# Antibody Fv variants against a PC4 domain protein

A lysine on a target loop, surrounded by residues from both antibody chains, is the most distinctive feature of this site. The target is the transcriptional coactivator p15 (PC4) C-terminal domain-containing protein from Candidatus Bipolaricaulota. Nothing was tested at the bench: all structures and effects on binding are model predictions.

Target sequence: MDNERVIVEFERGAGQKVVVRQTEFRGKAYLDLRQFFQGDDGQWLPTKKGVSLPWELRAALIEALQKEEP

Starting Fv: VH: QVQLQQSGPRLVRPSQTLSLTCAISGDSVSAPGKTWSWIRQSPSRGLEWLGRTLYYGQWENDYAVSVKSRITVNPDTSRNQFTLQLNSVTPEDTALYYCARGTLTGPFGREYFDYWGQGTLVTVSS VL: QSALTQPASVSGSPGQSITISCTGTSSILGDHGAVSWYQQHPDKAPKVLLYEDDKRPSGVSSRFSGSKSGNTASLTISGLQAEDQADYHCSSDAPGDTIVFGGGTKLTVL

Modelled complex:
């Protein structure tokens, strides 16, 4: 059973996008940033290019990013 | 129904380039979610992944660190095949060479090899 | 030196169960690691038995099962049969978008 929730997507052109999502793997939840590409049937598929953070660390990431804005 | 058929020379002299071809039937070299790898096997090193090509809306390549300076893997969409070129070979490159199709799985695009060619034994010797 | 460590050999009798281990570093087999397993008979190409630790492709016997705990994956073969005598390899994604294989395990059925 896939427990996946898309949070935001960023267009990259050429049938590619970056997807920010909450996803589950082996019973643990992650904040995942990953490149997706569009297949021949229009289906979007994840690639190897991405990074996952344990879901519980997202608040620390948000705080760090907010401190860096001008 | 997917088949990988290998071809290429079995004897290569040291310092020359090893070139192998893998012809694909039952699938496309540009198929989404598939990768196309060369893997070799020897008694001293076992199975050793060398590199891949794949199509993510454009062609991308990944190579093992040990051969990165000498290897090229090229797709050929018109013939539906992919090739290995390994430059400047030495006797340590003597091995049984396989081509393999990889399939991406799971939320992080992990890879497993579901179809393999029959193998080509390549000897590098004077 | 393989980045994935397997025992060099294991043996068992028909009808028994055996387990083959595959151990790596946390960068390879940690929380995001996923292992695939391959069977290789003499003079044949490898054939995938399991992917994503415990998933069986269509046509693979349910006698083959898998698990992963910490940095160690395991392949279990139950109801051992003579045709199970072969080499077994584990594999995983590794840093830098690369792939690594274990050193291989020779299974002898006595």

Antibody residues are marked HC (heavy chain) or LC (light chain) and numbered sequentially along each chain. Unmarked residues, such as that lysine, K48, belong to the target. Each mutant is compared with the parent sequence, the best design so far.

## 1. LC G33S

LC G33, in CDR-L1, makes a backbone hydrogen bond to R26. Serine is predicted to be neutral. It only grazes F25 and R26, so the lost bond appears dispensable.

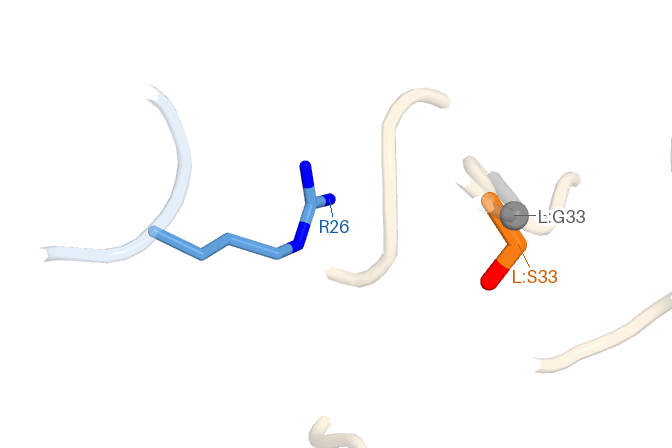
LC G33S beside R26, with the old side chain gray, the new one orange and target residues blue. Throughout, dashed lines are the polar contacts of just the one model drawn; the text goes by what most predictions agree on, which may be fewer bonds.

## 2. LC A34Q

Neighboring LC A34 lightly brushes R26. The glutamine mutant ranks about the same. It reaches F25, but HC F108 loses contact with Y30 and S52, which may cancel any gain.

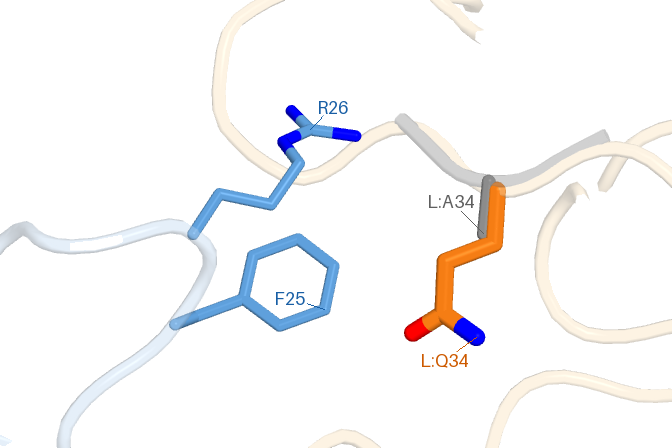
LC A34Q with F25 and R26.

## 3. HC P107F

In CDR-H3, HC P107 rests against F25 and hydrogen-bonds to R21 through its backbone. Predicted affinity is essentially unchanged with phenylalanine. The ring keeps both interactions and adds D2, N3 and E4, while HC F108 leaves T23, Y30 and S52, apparently an even trade.

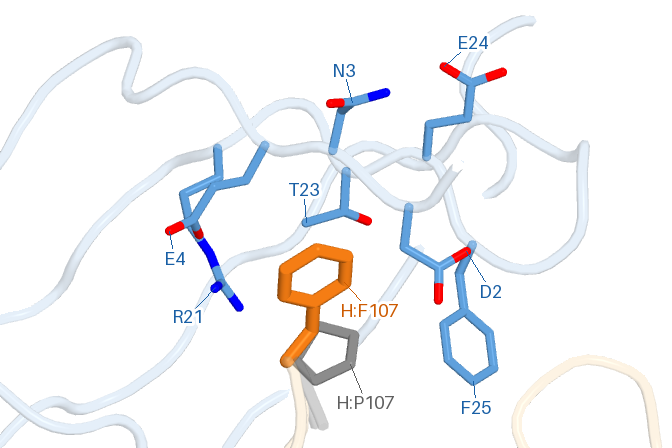
HC P107F with D2, N3, E4, R21 and F25.

## 4. HC G106L

HC G106, also in CDR-H3, makes only glancing contact with P46. Leucine is predicted to weaken binding. The mutant cannot be placed reliably on the target, so contacts offer no explanation. The loop may need glycine's small size or backbone freedom.

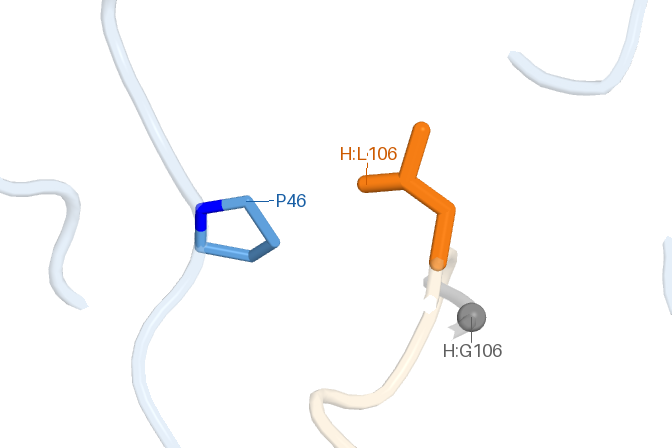
HC G106L near P46.

## 5. LC H32K

LC H32, in CDR-L1, lies against the strand residues Y30 and S52. Lysine ranks better and enters the parent sequence. It keeps both contacts and adds a hydrogen bond to the S52 backbone, while HC F108 lets go of T23. A flexible polar side chain may fit here better than a rigid ring, whether or not the new bond matters.

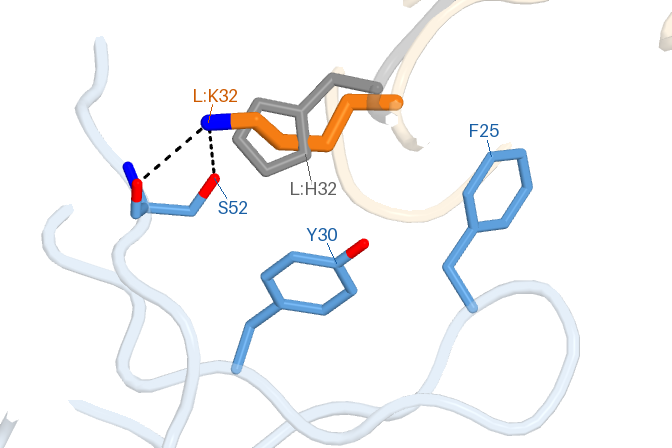
LC H32K with F25, Y30 and S52.

## 6. HC R110H

HC R110, in CDR-H3, scarcely reaches K48. The change to histidine is computed to be neutral. Histidine settles against F25 and HC F108 regains T23, while HC P32 in CDR-H1 loses D40. These small shifts seem to balance.

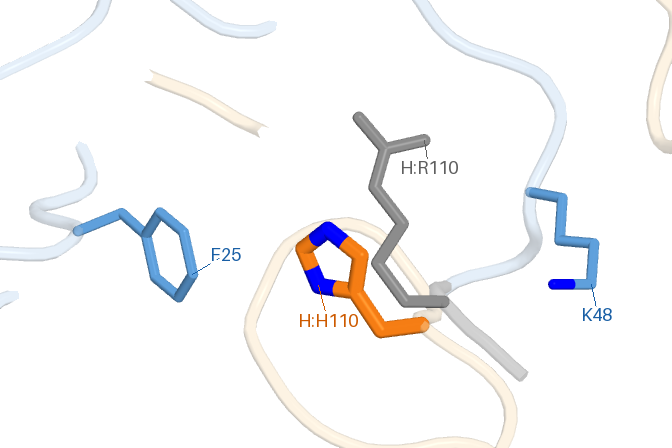
HC R110H with F25 and K48.

## 7. HC Y56E

HC Y56, in CDR-H2, touches T47, hydrogen-bonds to the K48 backbone and bonds to Q16 through its own backbone. Glutamate ranks level with the parent sequence, which stays as it is. It loses Q16, keeps the K48 bond and lies against F37, T47 and K48. Nearby, HC L54 gains K48 and HC P32 moves from F37, G39 and D40 to L45, suggesting a different but equivalent fit.

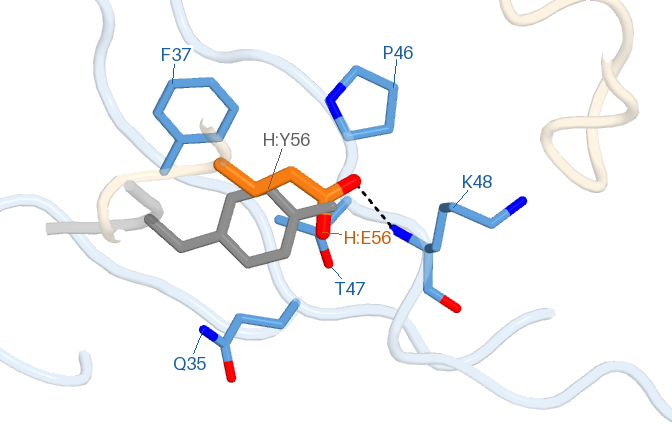
HC Y56E with F37, T47 and K48.

## 8. HC Y56E/LC K32N

This pair replaces the tyrosine beside T47 and K48 and the lysine on Y30 and S52. Together the mutations are predicted to be neutral. HC E56 sits as in mutant 7, while the shorter LC N32 touches only Y30. The hydrogen bond to S52 therefore seems inessential, at least alongside the glutamate.

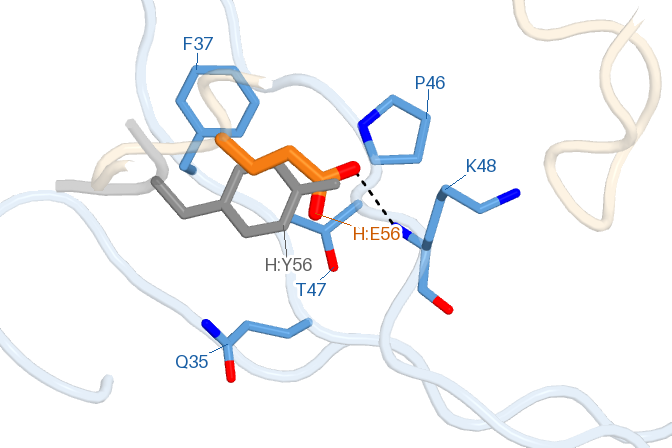
HC Y56E in the double mutant, with F37, T47 and K48.

## 9. HC Y55N/F108L

HC Y55, in CDR-H2, leans on F37, and HC F108, in CDR-H3, covers F25, Y30, D32, R34 and S52. Predicted affinity decreases when both are replaced. Asparagine makes no lasting contact, leucine retains only F25 and R34, and LC K32 loses its bond to S52. Broad aromatic rings probably cover these strands better, though neither mutation is tested alone.

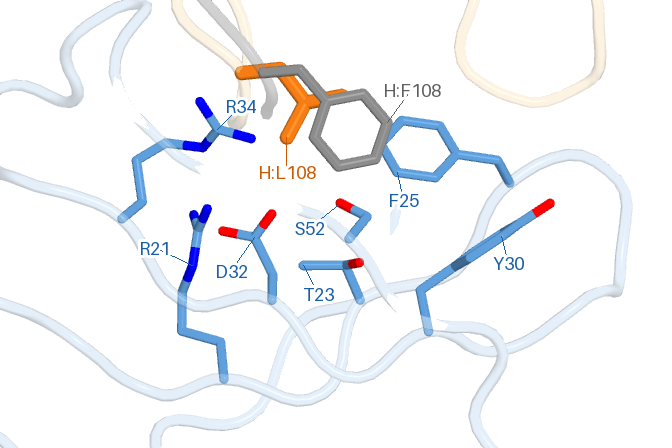
HC F108L with F25, Y30, D32, R34 and S52.

## 10. HC G106R

Arginine replaces the CDR-H3 glycine that skims P46. This mutant ranks far worse, and its modelled placement is too uncertain to interpret. Since hydrophobic and charged replacements are both unfavorable, bulk or lost backbone flexibility is the likely shared cause.

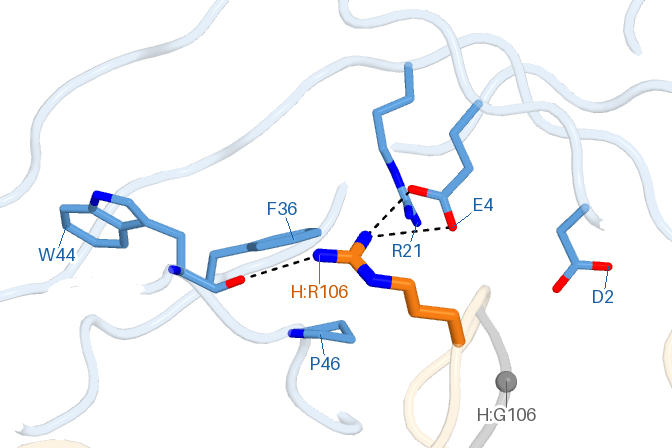
HC G106R with D2, E4, R21, W44 and P46.

## 11. LC G33S

The glycine whose backbone bonds to R26 again becomes serine, now next to LC K32. Predicted affinity holds steady. This time the bond survives, with minor packing shifts elsewhere, so the added hydroxyl seems to offer little in either setting.

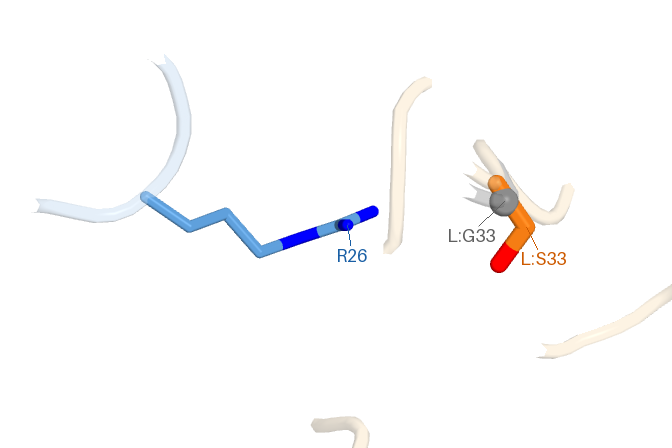
LC G33S next to R26.

## 12. LC D53Y/D97W

LC D53 in CDR-L2 forms a salt bridge with R26, as LC D97 in CDR-L3 does with K49. The double mutation is computed to be unfavorable. Tyrosine rests on R26, while tryptophan lies along K48 and K49 and hydrogen-bonds to the K48 backbone. The new packing may not repay the lost charge pairs, but the cost cannot be assigned to either position.

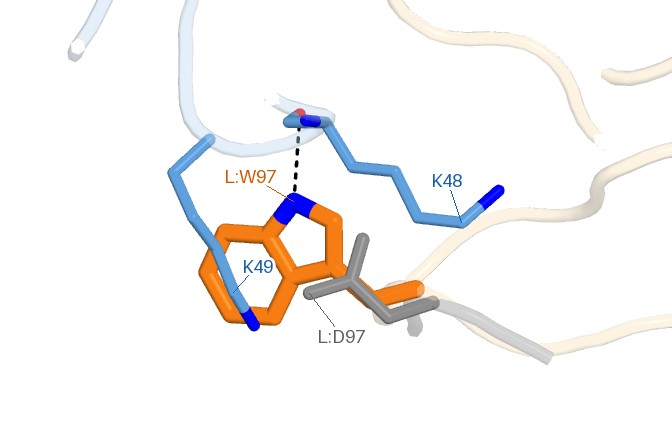
LC D97W with K48 and K49.

## 13. LC D53I

Here only the aspartate paired with R26 changes. Isoleucine is predicted to strengthen binding and joins LC K32 in the parent sequence. It packs against R26 while LC D54 takes over the salt bridge, although the backbone bonds from LC D31 and LC G33 to R26 disappear. The arginine also no longer sits close to the like charge of framework residue LC K68. Nonpolar contact with a preserved charge pair and less repulsion could explain the gain.

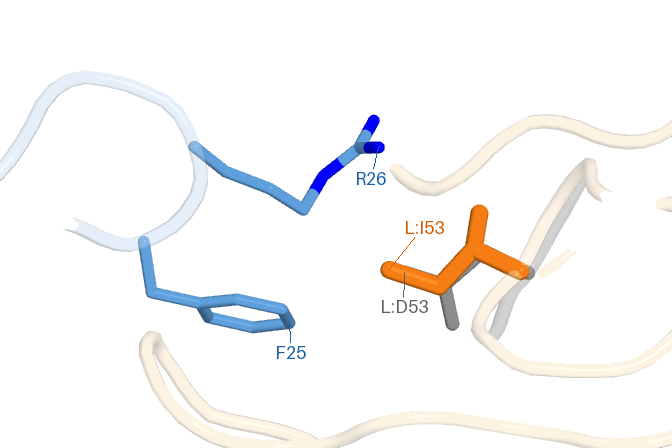
LC D53I with F25 and R26.

## 14. HC P107W/LC D31Q

HC P107 now touches T23 and F25, with backbone bonds to R21 and R34. LC D31, in CDR-L1, forms a salt bridge with K28. Replacing both is predicted to be strongly deleterious. Glutamine still touches K28 but cannot pair with its charge. Tryptophan keeps the backbone bonds and exchanges F25 for D2, N3 and E4, while HC F108 loses Y30 and D32. Since phenylalanine was tolerated at HC 107, the lost salt bridge is the likelier cause, though tryptophan may contribute.

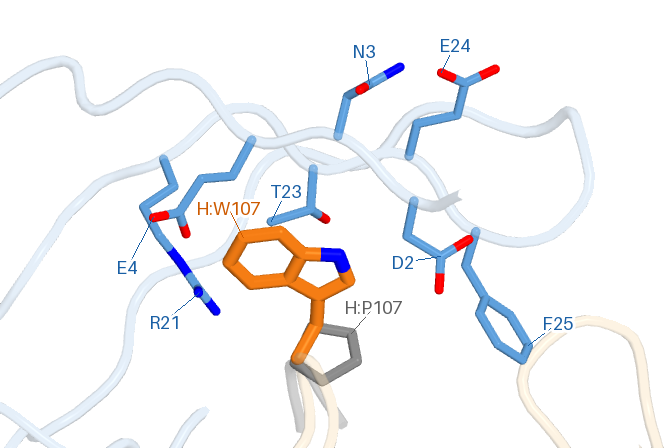
HC P107W with D2, N3, E4, R21, T23 and F25.

## 15. LC D31Y

The aspartate paired with K28 is now mutated alone. Predicted affinity decreases sharply. The model gives no dependable arrangement for the tyrosine mutant, but together with mutant 14 the result suggests that K28 favors a small acidic partner.

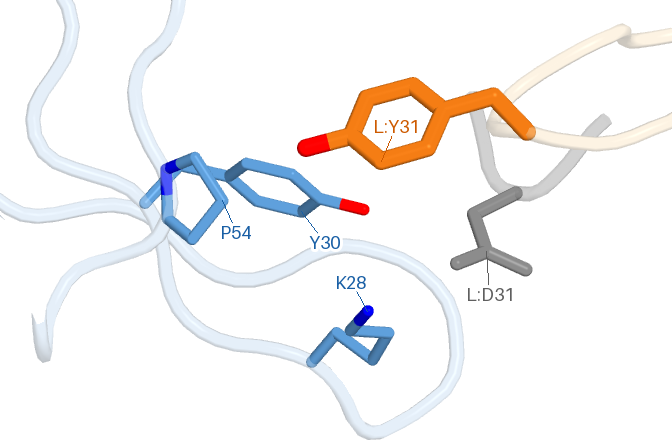
LC D31Y laid onto the earlier design's pose, with K28, Y30 and P54.

## 16. HC Y56E/G109L

In the parent sequence, HC Y56 contacts Q16 and T47, and HC G109 in CDR-H3 makes a backbone hydrogen bond to K48. The double mutant ranks better, and both mutations are carried forward. Leucine keeps that bond and adds packing against R34, P46 and T47, while glutamate engages F37, T47 and K48 as before. Leucine plausibly fills space that glycine left empty. HC Y56E alone was neutral in an earlier parent sequence, but leucine is never tested without it, so the gain belongs to the pair.

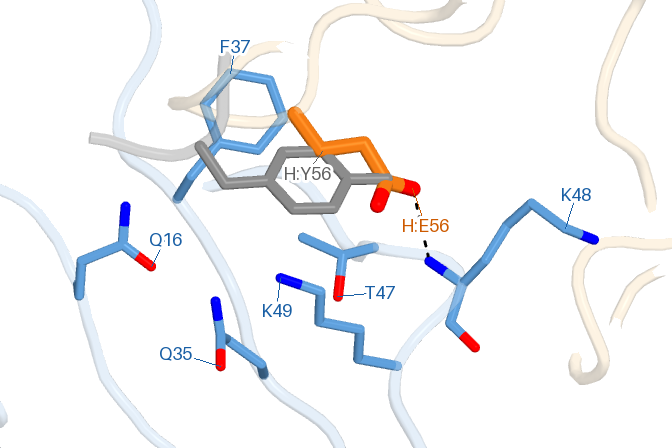
HC Y56E with Q16, F37, T47 and K48.

## 17. HC E60G

HC E60, in CDR-H2, forms a salt bridge with K49. Removing its side chain leaves the ranking about the same, and the parent sequence keeps glutamate. Glycine has no stable target contact, so this charge pair probably contributes little, as is common for salt bridges open to solvent.

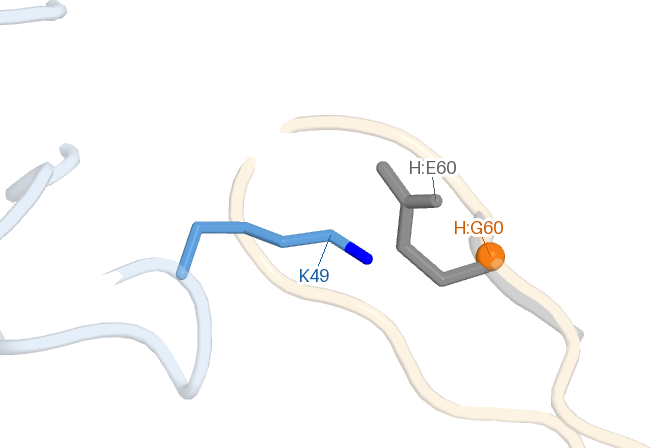
HC E60G near K49.

## 18. HC L109R

HC L109 lies against R34, P46 and T47, with its backbone bonded to K48. Arginine is predicted to be neutral and is not adopted. It preserves the bond and contacts R34, P46 and K48, so its long aliphatic stem may stand in for leucine.

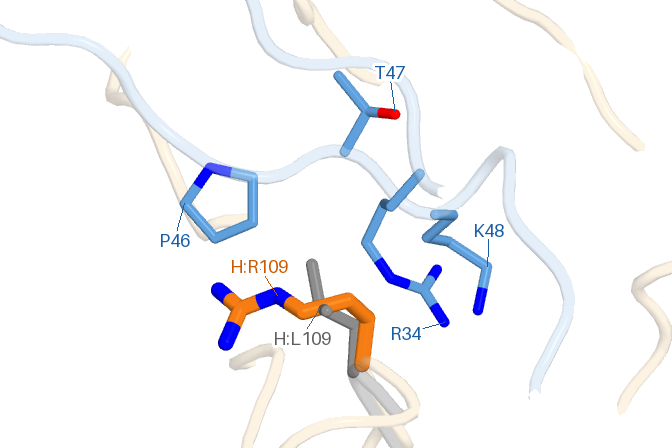
HC L109R with R34, P46, T47 and K48.

## Final design

The best design is mutant 16, which carries HC Y56E/G109L and LC H32K/D53I. It ranks far better than the starting Fv, and its interface is predicted with confidence.

Final Fv: VH: QVQLQQSGPRLVRPSQTLSLTCAISGDSVSAPGKTWSWIRQSPSRGLEWLGRTLYEGQWENDYAVSVKSRITVNPDTSRNQFTLQLNSVTPEDTALYYCARGTLTGPFLREYFDYWGQGTLVTVSS VL: QSALTQPASVSGSPGQSITISCTGTSSILGDKGAVSWYQQHPDKAPKVLLYEIDKRPSGVSSRFSGSKSGNTASLTISGLQAEDQADYHCSSDAPGDTIVFGGGTKLTVL

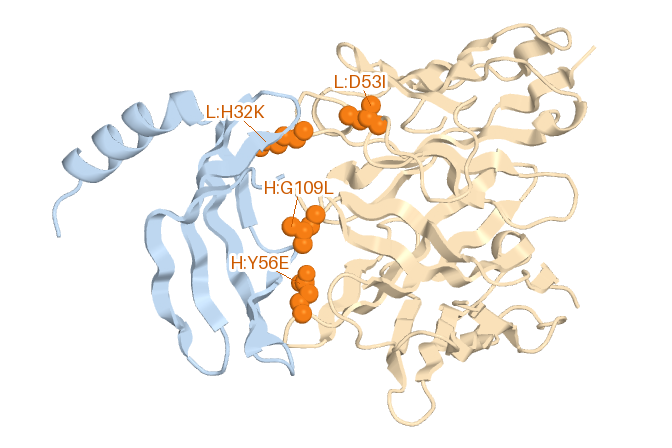
The whole final complex, with the target pale blue, the antibody pale orange and side chains that differ from the start as orange spheres.

## What this target wants from a binder

The predictions favor surrounding the K48 loop, with LC D93 supplying the opposite charge and HC E56 and HC L109 providing packing and hydrogen bonds. Alongside HC E56, a long side chain at HC 109, leucine or arginine, suits the surface by R34 and P46.

On the strands, they favor keeping the aromatic pair of HC F108 over F25 and Y30 and HC Y55 on F37. A flexible polar residue such as lysine suits LC 32, and aspartate at LC 31 complements K28. Beside R26, isoleucine is preferred to aspartate at LC 53.

The changes to avoid are bulky replacements for HC G106, loss of the acid at LC 31, and large aromatics at LC 53 and LC 97 together. Salt bridges are not equally valuable, since the one from HC E60 is expendable. Extra contacts from LC 34, HC 107 or HC 110 bring no predicted gain by themselves.